# Designing a minibinder against ribosomal protein uL10

The target is uL10, a protein of the large ribosomal subunit. The site is mostly helical, with hydrophobic side chains such as leucine and isoleucine lying among charged ones. All structures and binding outcomes here are computed predictions, not measurements.

Target sequence: MRKAIEIKSEVVSEIVEKLQKSSAAVVVDYKGLTVEEVTELRKQMREAGVDYKVYKNTLVRRAAKEVGIEQFNDELLVGTNAIAFGYDDPVAPARILKGFMDSHPKMKLKMGIVEGAFYDESKIVEMANIPSREVLIAKLLGSLKAPVSNFAYLIDAIAKKAEGQEEA

Starting binder: DFTYLELYFLFKYLKKEYKRVDGDAKHNLKKVLRMIADQMRAMPGESDIDISDEIEELEEEMNQ

In silico complex, binder last:
Amino acid sequence: MRKAIEIKSEVVSEIVEKLQKSSAAVVVDYKGLTVEEVTELRKQMREAGVDYKVYKNTLVRRAAKEVGIEQFNDELLVGTNAIAFGYDDPVAPARILKGFMDSHPKMKLKMGIVEGAFYDESKIVEMANIPSREVLIAKLLGSLKAPVSNFAYLIDAIAKKAEGQEEA
Amino acid sequence: DFTYLELYFLFKYLKKEYKRVDGDAKHNLKKVLRMIADQMRAMPGESDIDISDEIEELEEEMNQ
């Protein structure tokens, strides 16, 4: 049997680890979602490899302070929040959440930390429209005048690195 | 053809690869990263996400 203080400390450490390992952490207010709607959202997150979890706001604030994220403040971390962590594709959490919000208007994106930078609601919504890494890299290759030799192979390899599609 | 945010993510993706590779691949990535940085600096009014310090840090590394 473990004490409540020890359990809360373990949760804070878990959040710290995820914040440090992730390329994106997006906070969303899920107030007003039914159990069926939350189940569907979790399914979409699993299918995209996005780690989506609900934590108590006080524990999130503690973890954010430990990693130096001062923007996770009391005004933003109010109400019923969840965090979507993206580890490989920093745009995937925003893309899934924005897509889900289109049919669930009570859900609100609040903010995120993406590649070490703070993004408010409007920037997270804009980020959701960014093409996938593979598509964006392909667009870059198409804009270069000399995509020959090993440079084209390098760019293509970067585009294919998501989620274990690594070439041997 | 690219938005500022698109360039920002390209910079981040290619910077990670630049630090992993050597030789001709690293040289080619350096050229592309400079192109992206130059384009981002040319887009005033879209610099709400300020990565100028990160760009300068990488440019110093690429020069030495």

Each design is compared with the parent sequence, the best so far. Residues numbered up to 64 are the binder's unless stated otherwise; higher numbers are the target's.

## Design 1

What do L10→V and L29→F do, given that L10 touches target L136, I137 and L140, and L29 meets L154?

The design comes out behind in the prediction. V10 reaches only L136, while F29 spreads across F151, L154, I155 and I158. The larger ring may fit awkwardly despite its added contacts.

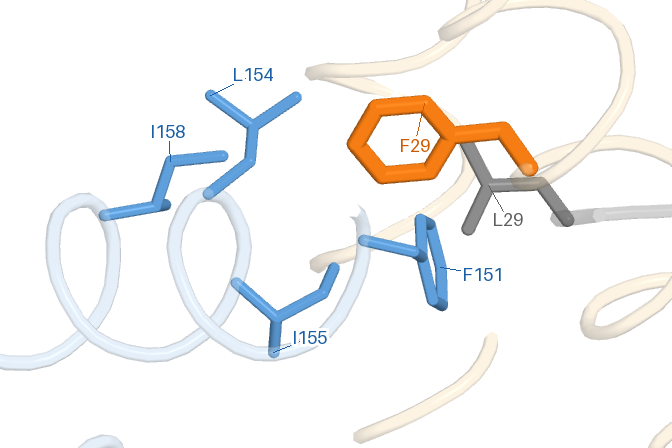
L29→F near target F151, L154, I155 and I158, with the old side chain gray, the new orange and the target blue. Each close-up shows one of several predicted models, with close polar atoms joined by dashes; the discussion ignores those that don't recur across predictions.

## Design 2

E6 forms a salt bridge with target K139, and Y13 rests against P90 and R133. How do E6→K and Y13→F fare?

They score far below the parent, with no reliable binding pose. Charge repulsion from K139 or the missing tyrosine hydroxyl could be responsible.

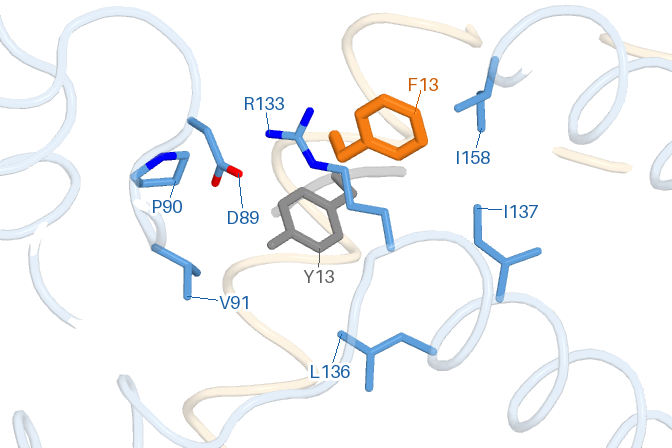
Y13→F near target D89, P90 and R133.

## Design 3

F2 lies against target L136, K139, L140 and S143, and F9 against P90, V91, V114 and M127. What follows from F2→M and F9→I?

This is a better predicted binder and becomes the parent. The pose shifts: M2 keeps L136, K139 and L140, I9 touches P90, V91, I130 and L136, and Y8 hydrogen-bonds to E115. Slimmer hydrophobic side chains may seat the first helix more comfortably.

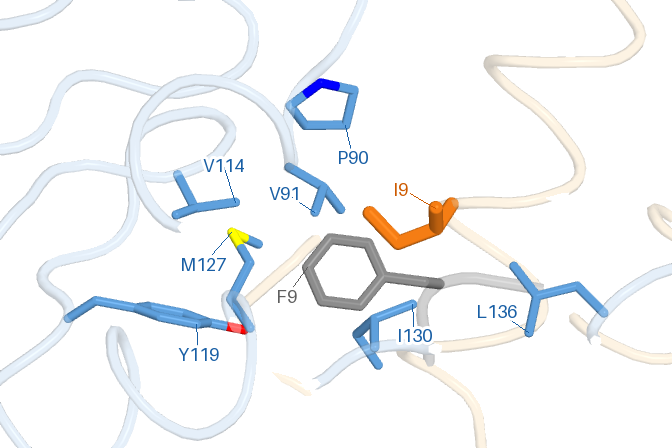
F9→I near target P90, V91, I130 and L136.

## Design 4

D1 grazes target K139 and S143, while E17 now lacks a steady partner. What about D1→S with E17→D?

The pair comes out ahead in the prediction and is carried forward. S1 only brushes K139, but D17 forms a salt bridge with R133, the likelier source of the gain.

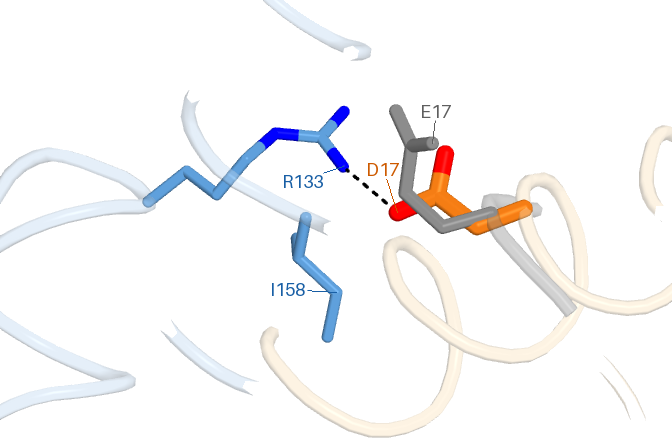
E17→D near target R133 and I158.

## Design 5

How do E6→V and R20→K compare, when E6 touches target L136 and pairs with K139, and R20 skims K161 and Q165?

They are computed to be strongly unfavorable. V6 keeps L136 but loses the salt bridge, K20 has no steady contact, and M2 comes away from the target. E6 may help anchor this end of the helix.

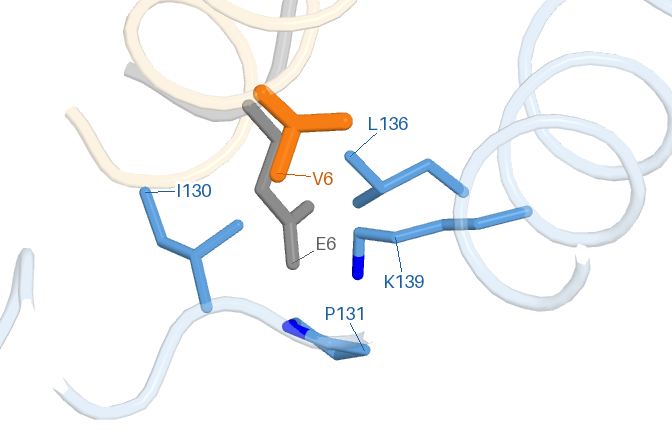
E6→V near target L136 and K139.

## Design 6

L10 covers target L136, I137 and L140, K12 pairs with E115, Y13 hydrogen-bonds to D89, and I36 touches L140. What happens with L10→I, K12→D, Y13→H and I36→F?

The design falls far behind in the prediction, with no dependable pose. An acid facing E115 is one plausible cause among several.

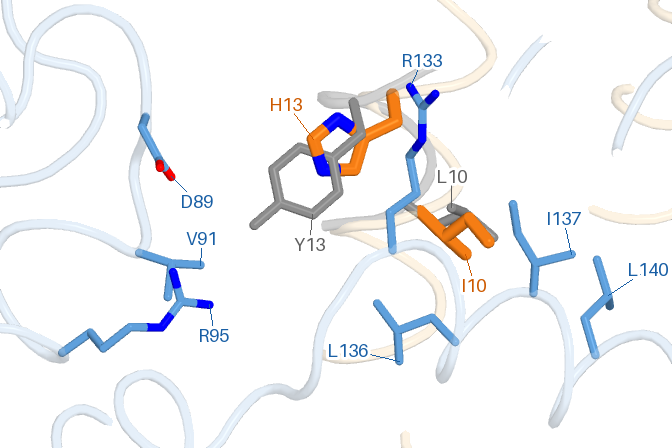
L10→I and Y13→H near target D89, R133, L136 and L140.

## Design 7

L10 still covers that hydrophobic patch, and L29 touches target L154 and I158. Where do L10→A and L29→I land?

They score level with the parent, which stays. A10 touches only L136 and I29 loses steady contact, while L14 picks up I137, perhaps compensating. Alanine's tolerance here suggests that F29 was the problem in design 1.

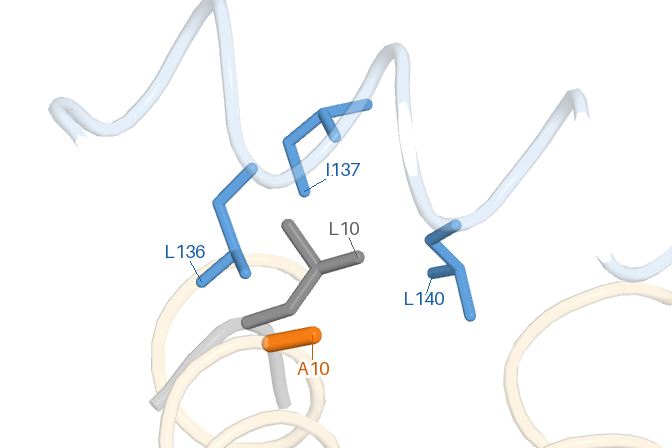
L10→A near target L136, I137 and L140.

## Design 8

What do L5→V and V32→Y change, with L5 against target E126, M127 and I130, and V32 against F151 and L154?

The prediction is essentially unchanged, and neither is kept. V5 retains only I130, while Y32 reaches L140, L141 and L154. Both positions may be tolerant, or their effects may cancel.

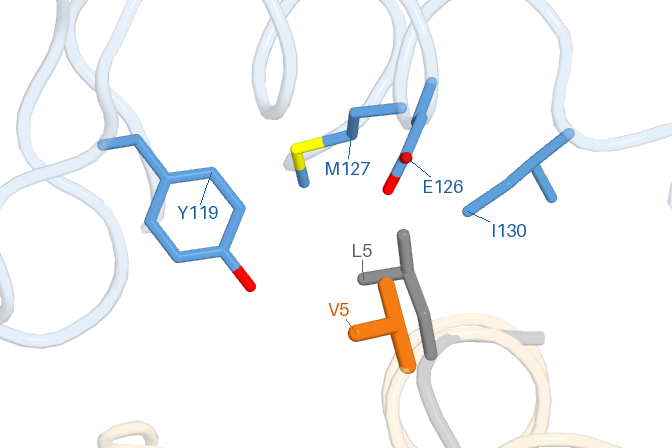
L5→V near target E126, M127 and I130.

## Design 9

E6 pairs with target K139, L10 touches L136, I137 and L140, Y13 bonds to D89, and V21 meets K161. How do E6→A, L10→K, Y13→F and V21→L perform?

The result is a much poorer predicted binder with no trustworthy pose. Losing polar anchors while putting a charge on a hydrophobic patch probably explains it.

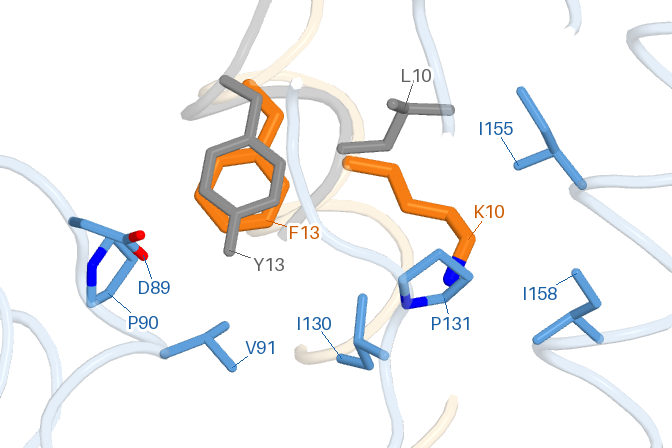
Y13→F and L10→K near target D89, P90 and I130.

## Design 10

I9 sits among target P90, V91, I130 and L136, L29 touches L154 and I158, D48 pairs with K123, and I51 meets E115. What comes of I9→N, L29→M, D48→L and I51→A?

They score far below the parent. N9 keeps only I130 and M29 only I158; L48 touches Y119 and K123 without a salt bridge, and A51 loses contact. Polar asparagine seems ill suited to hydrophobic surroundings, though its effect is not isolated.

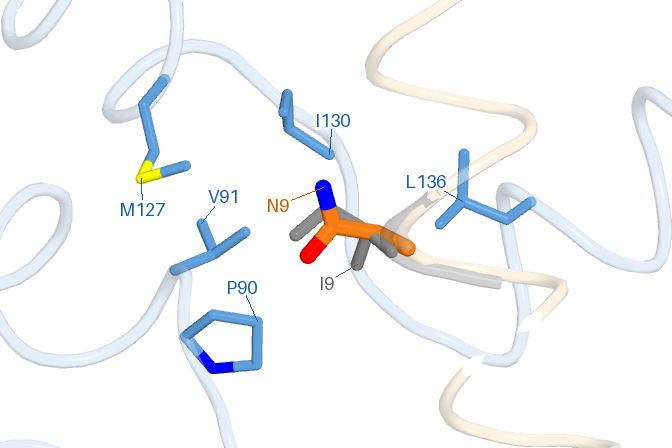
I9→N near target P90, V91, I130 and L136.

## Design 11

V21 touches target K161, and V32 touches F151 and L154. Do V21→Y and V32→E make a difference?

The computed outcome is neutral, so the parent stands. Y21 has no steady partner, E32 moves to L140, and the D48–K123 salt bridge disappears. These contacts appear dispensable here.

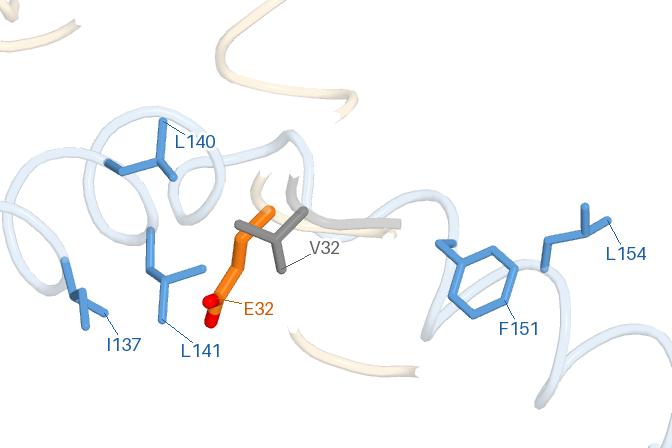
V32→E near target L140, F151 and L154.

## Design 12

Y8 contacts target P90, V114 and E115, while Y13 contacts D89, R133 and L136. What is the effect of Y8→Q with Y13→A?

This design comes out behind in the prediction. Q8 hydrogen-bonds to Y119, but A13 makes no lasting contact. Alanine can replace neither tyrosine's ring nor its hydroxyl, a likely cost.

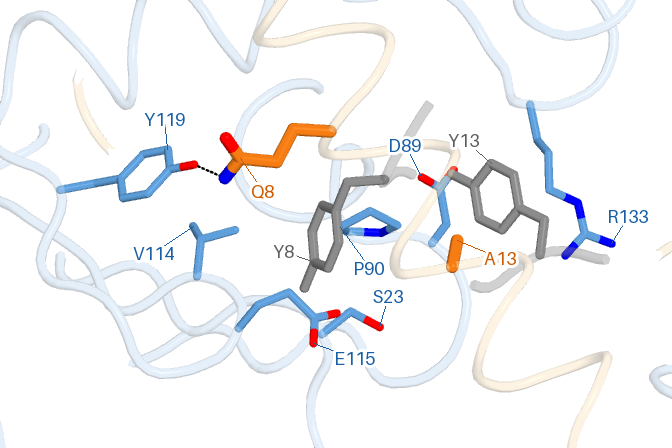
Y8→Q and Y13→A near target D89, E115, Y119 and R133.

## Design 13

How do K12→N and L29→F fare, given that K12 touches target P90 and pairs with E115, and L29 meets L154 and I158?

They are computed to be unfavorable. N12 only skims E115, F29 shifts to A157, and Y8 loses P90, V114 and E115. F29 again accompanies a decline, although N12 may contribute.

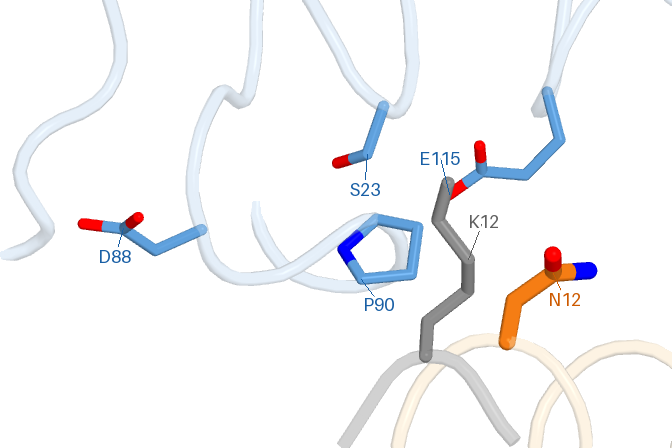
K12→N near target P90 and E115.

## Design 14

M2 touches target L136, K139 and L140, I36 meets L140, I49 lies against V114, E115 and Y119, and E54 sits near the like-charged E115. What follows from M2→W, I36→Y, I49→K and E54→N?

The design is a far poorer predicted binder. W2 and Y36 keep the same partners, while K49 and N54 have no steady ones. Added bulk or the loss of I49's hydrophobic contacts may be responsible.

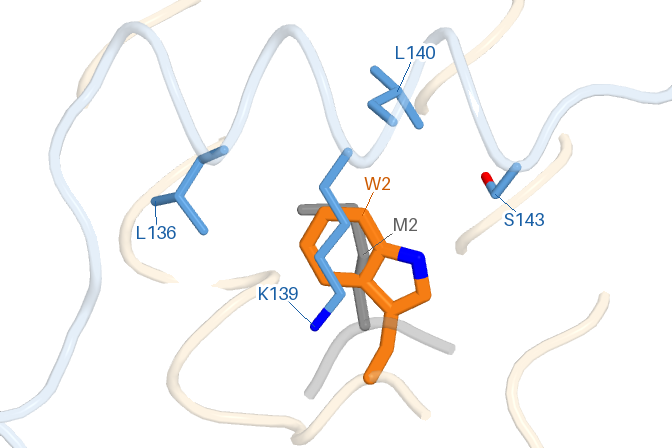
M2→W near target L136, K139 and L140.

## Design 15

M2 and E6 both touch target L136, and E6 pairs with K139. What about M2→V with E6→W?

The pair scores far below the parent. V2 loses L136 and L140, while W6 contacts I130, P131, L136 and K139. Extra packing apparently cannot offset the lost salt bridge and methionine's reach.

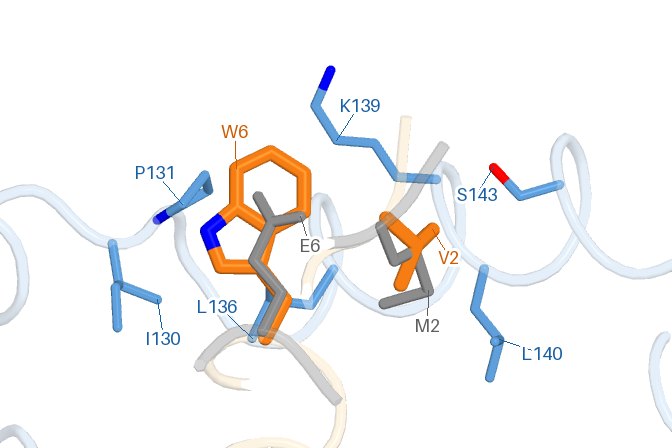
E6→W and M2→V near target I130, L136, K139 and L140.

## Design 16

K12 pairs with target E115, E54 sits near that same acid, and K19 and L58 have no steady partners. How do K12→L, K19→R, E54→N and L58→V compare?

They come out ahead in the prediction and form the new parent. L12 rests against E115, N54 hydrogen-bonds to its backbone, and K15 takes over the salt bridge. R19 and V58 remain unengaged, and Y8 loses P90, V114 and E115. Relieving charge repulsion may help, though N54 did not rescue design 14.

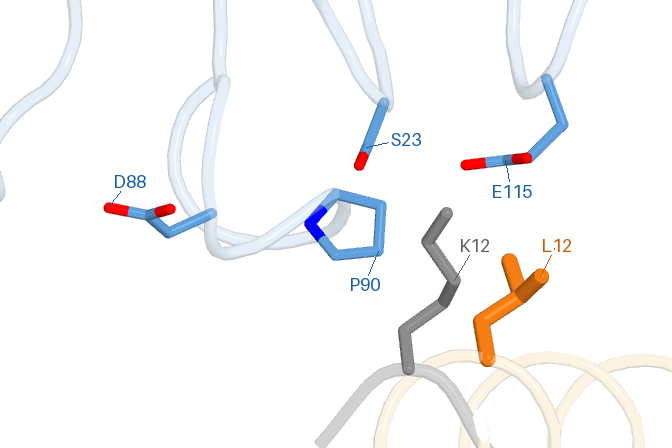
K12→L near target P90 and E115.

## Design 17

E6 pairs with target K139, K15 pairs with E115, and L14 and V32 touch L154. What do E6→R, L14→E, K15→Y and V32→M do?

They are computed to be highly unfavorable, leaving no credible pose. Removing the salt-bridging residues and placing an acid beside L154 could each contribute.

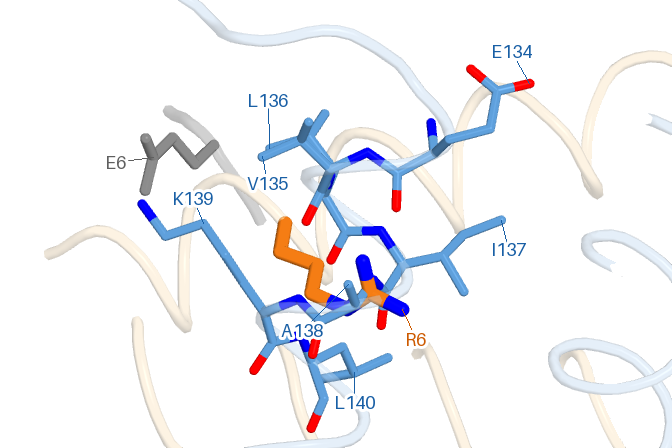
E6→R, overlaid on the parent's pose, near target L136 and K139.

## Design 18

S1 brushes target K139, and D48 pairs with K123. Where do S1→W and D48→Q land?

The design falls far behind in the prediction. W1 still only brushes K139, and Q48 loses steady contact. The contacts do not explain so large a drop, since design 11 lost the same salt bridge without penalty.

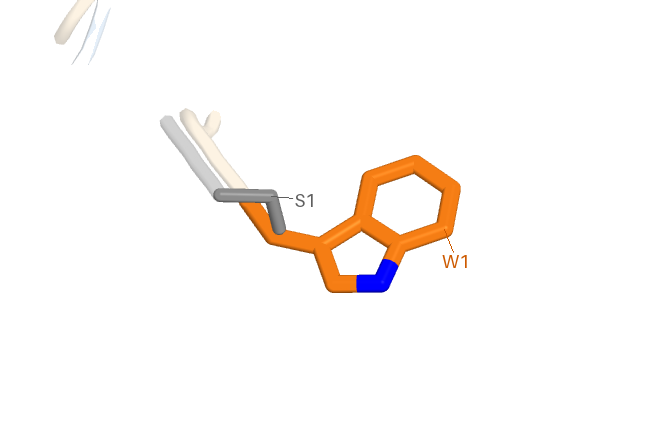
S1→W, with no target residue close enough to draw.

## The resulting binder

Design 16 is the best overall and a far better predicted binder than the start, with a confidently modelled interface. It carries D1→S, F2→M, F9→I, K12→L, E17→D, K19→R, E54→N and L58→V.

Final sequence: SMTYLELYILFLYLKKDYRRVDGDAKHNLKKVLRMIADQMRAMPGESDIDISDNIEEVEEEMNQ

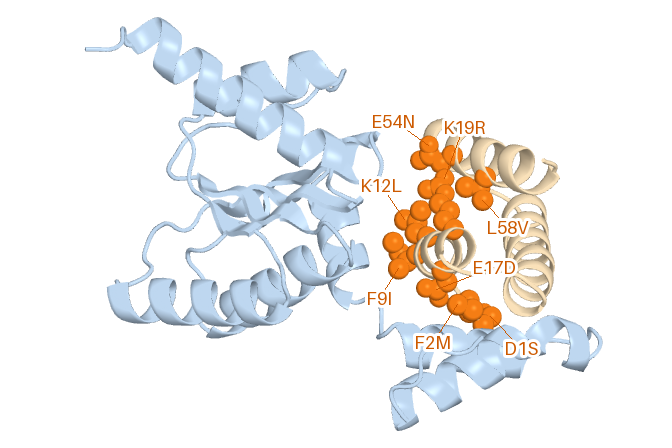
The final complex, with the target pale blue, the binder pale orange and the replaced side chains as orange spheres.

## What this target wants

Every design combines replacements, so single-position preferences are inferences.

The predictions favor a first helix that lays medium-sized hydrophobic side chains, notably M2 and I9, across target V91, M127, I130, L136 and L140. Binder positions 5, 10 and 32 also make hydrophobic contacts but appear more forgiving.

Around this core, they favor complementary polar groups: E6 against target K139, D17 against R133, and Y13 hydrogen-bonded to D89. Every design that replaces E6 scores far below its parent. Near target E115, the favored arrangement is L12, positively charged K15 and neutral N54. D48, facing K123, is worth keeping, on less certain evidence.

The predictions argue against replacing E6 or Y13, making position 9 polar, putting phenylalanine at 29, and placing like charges beside target K139 or E115.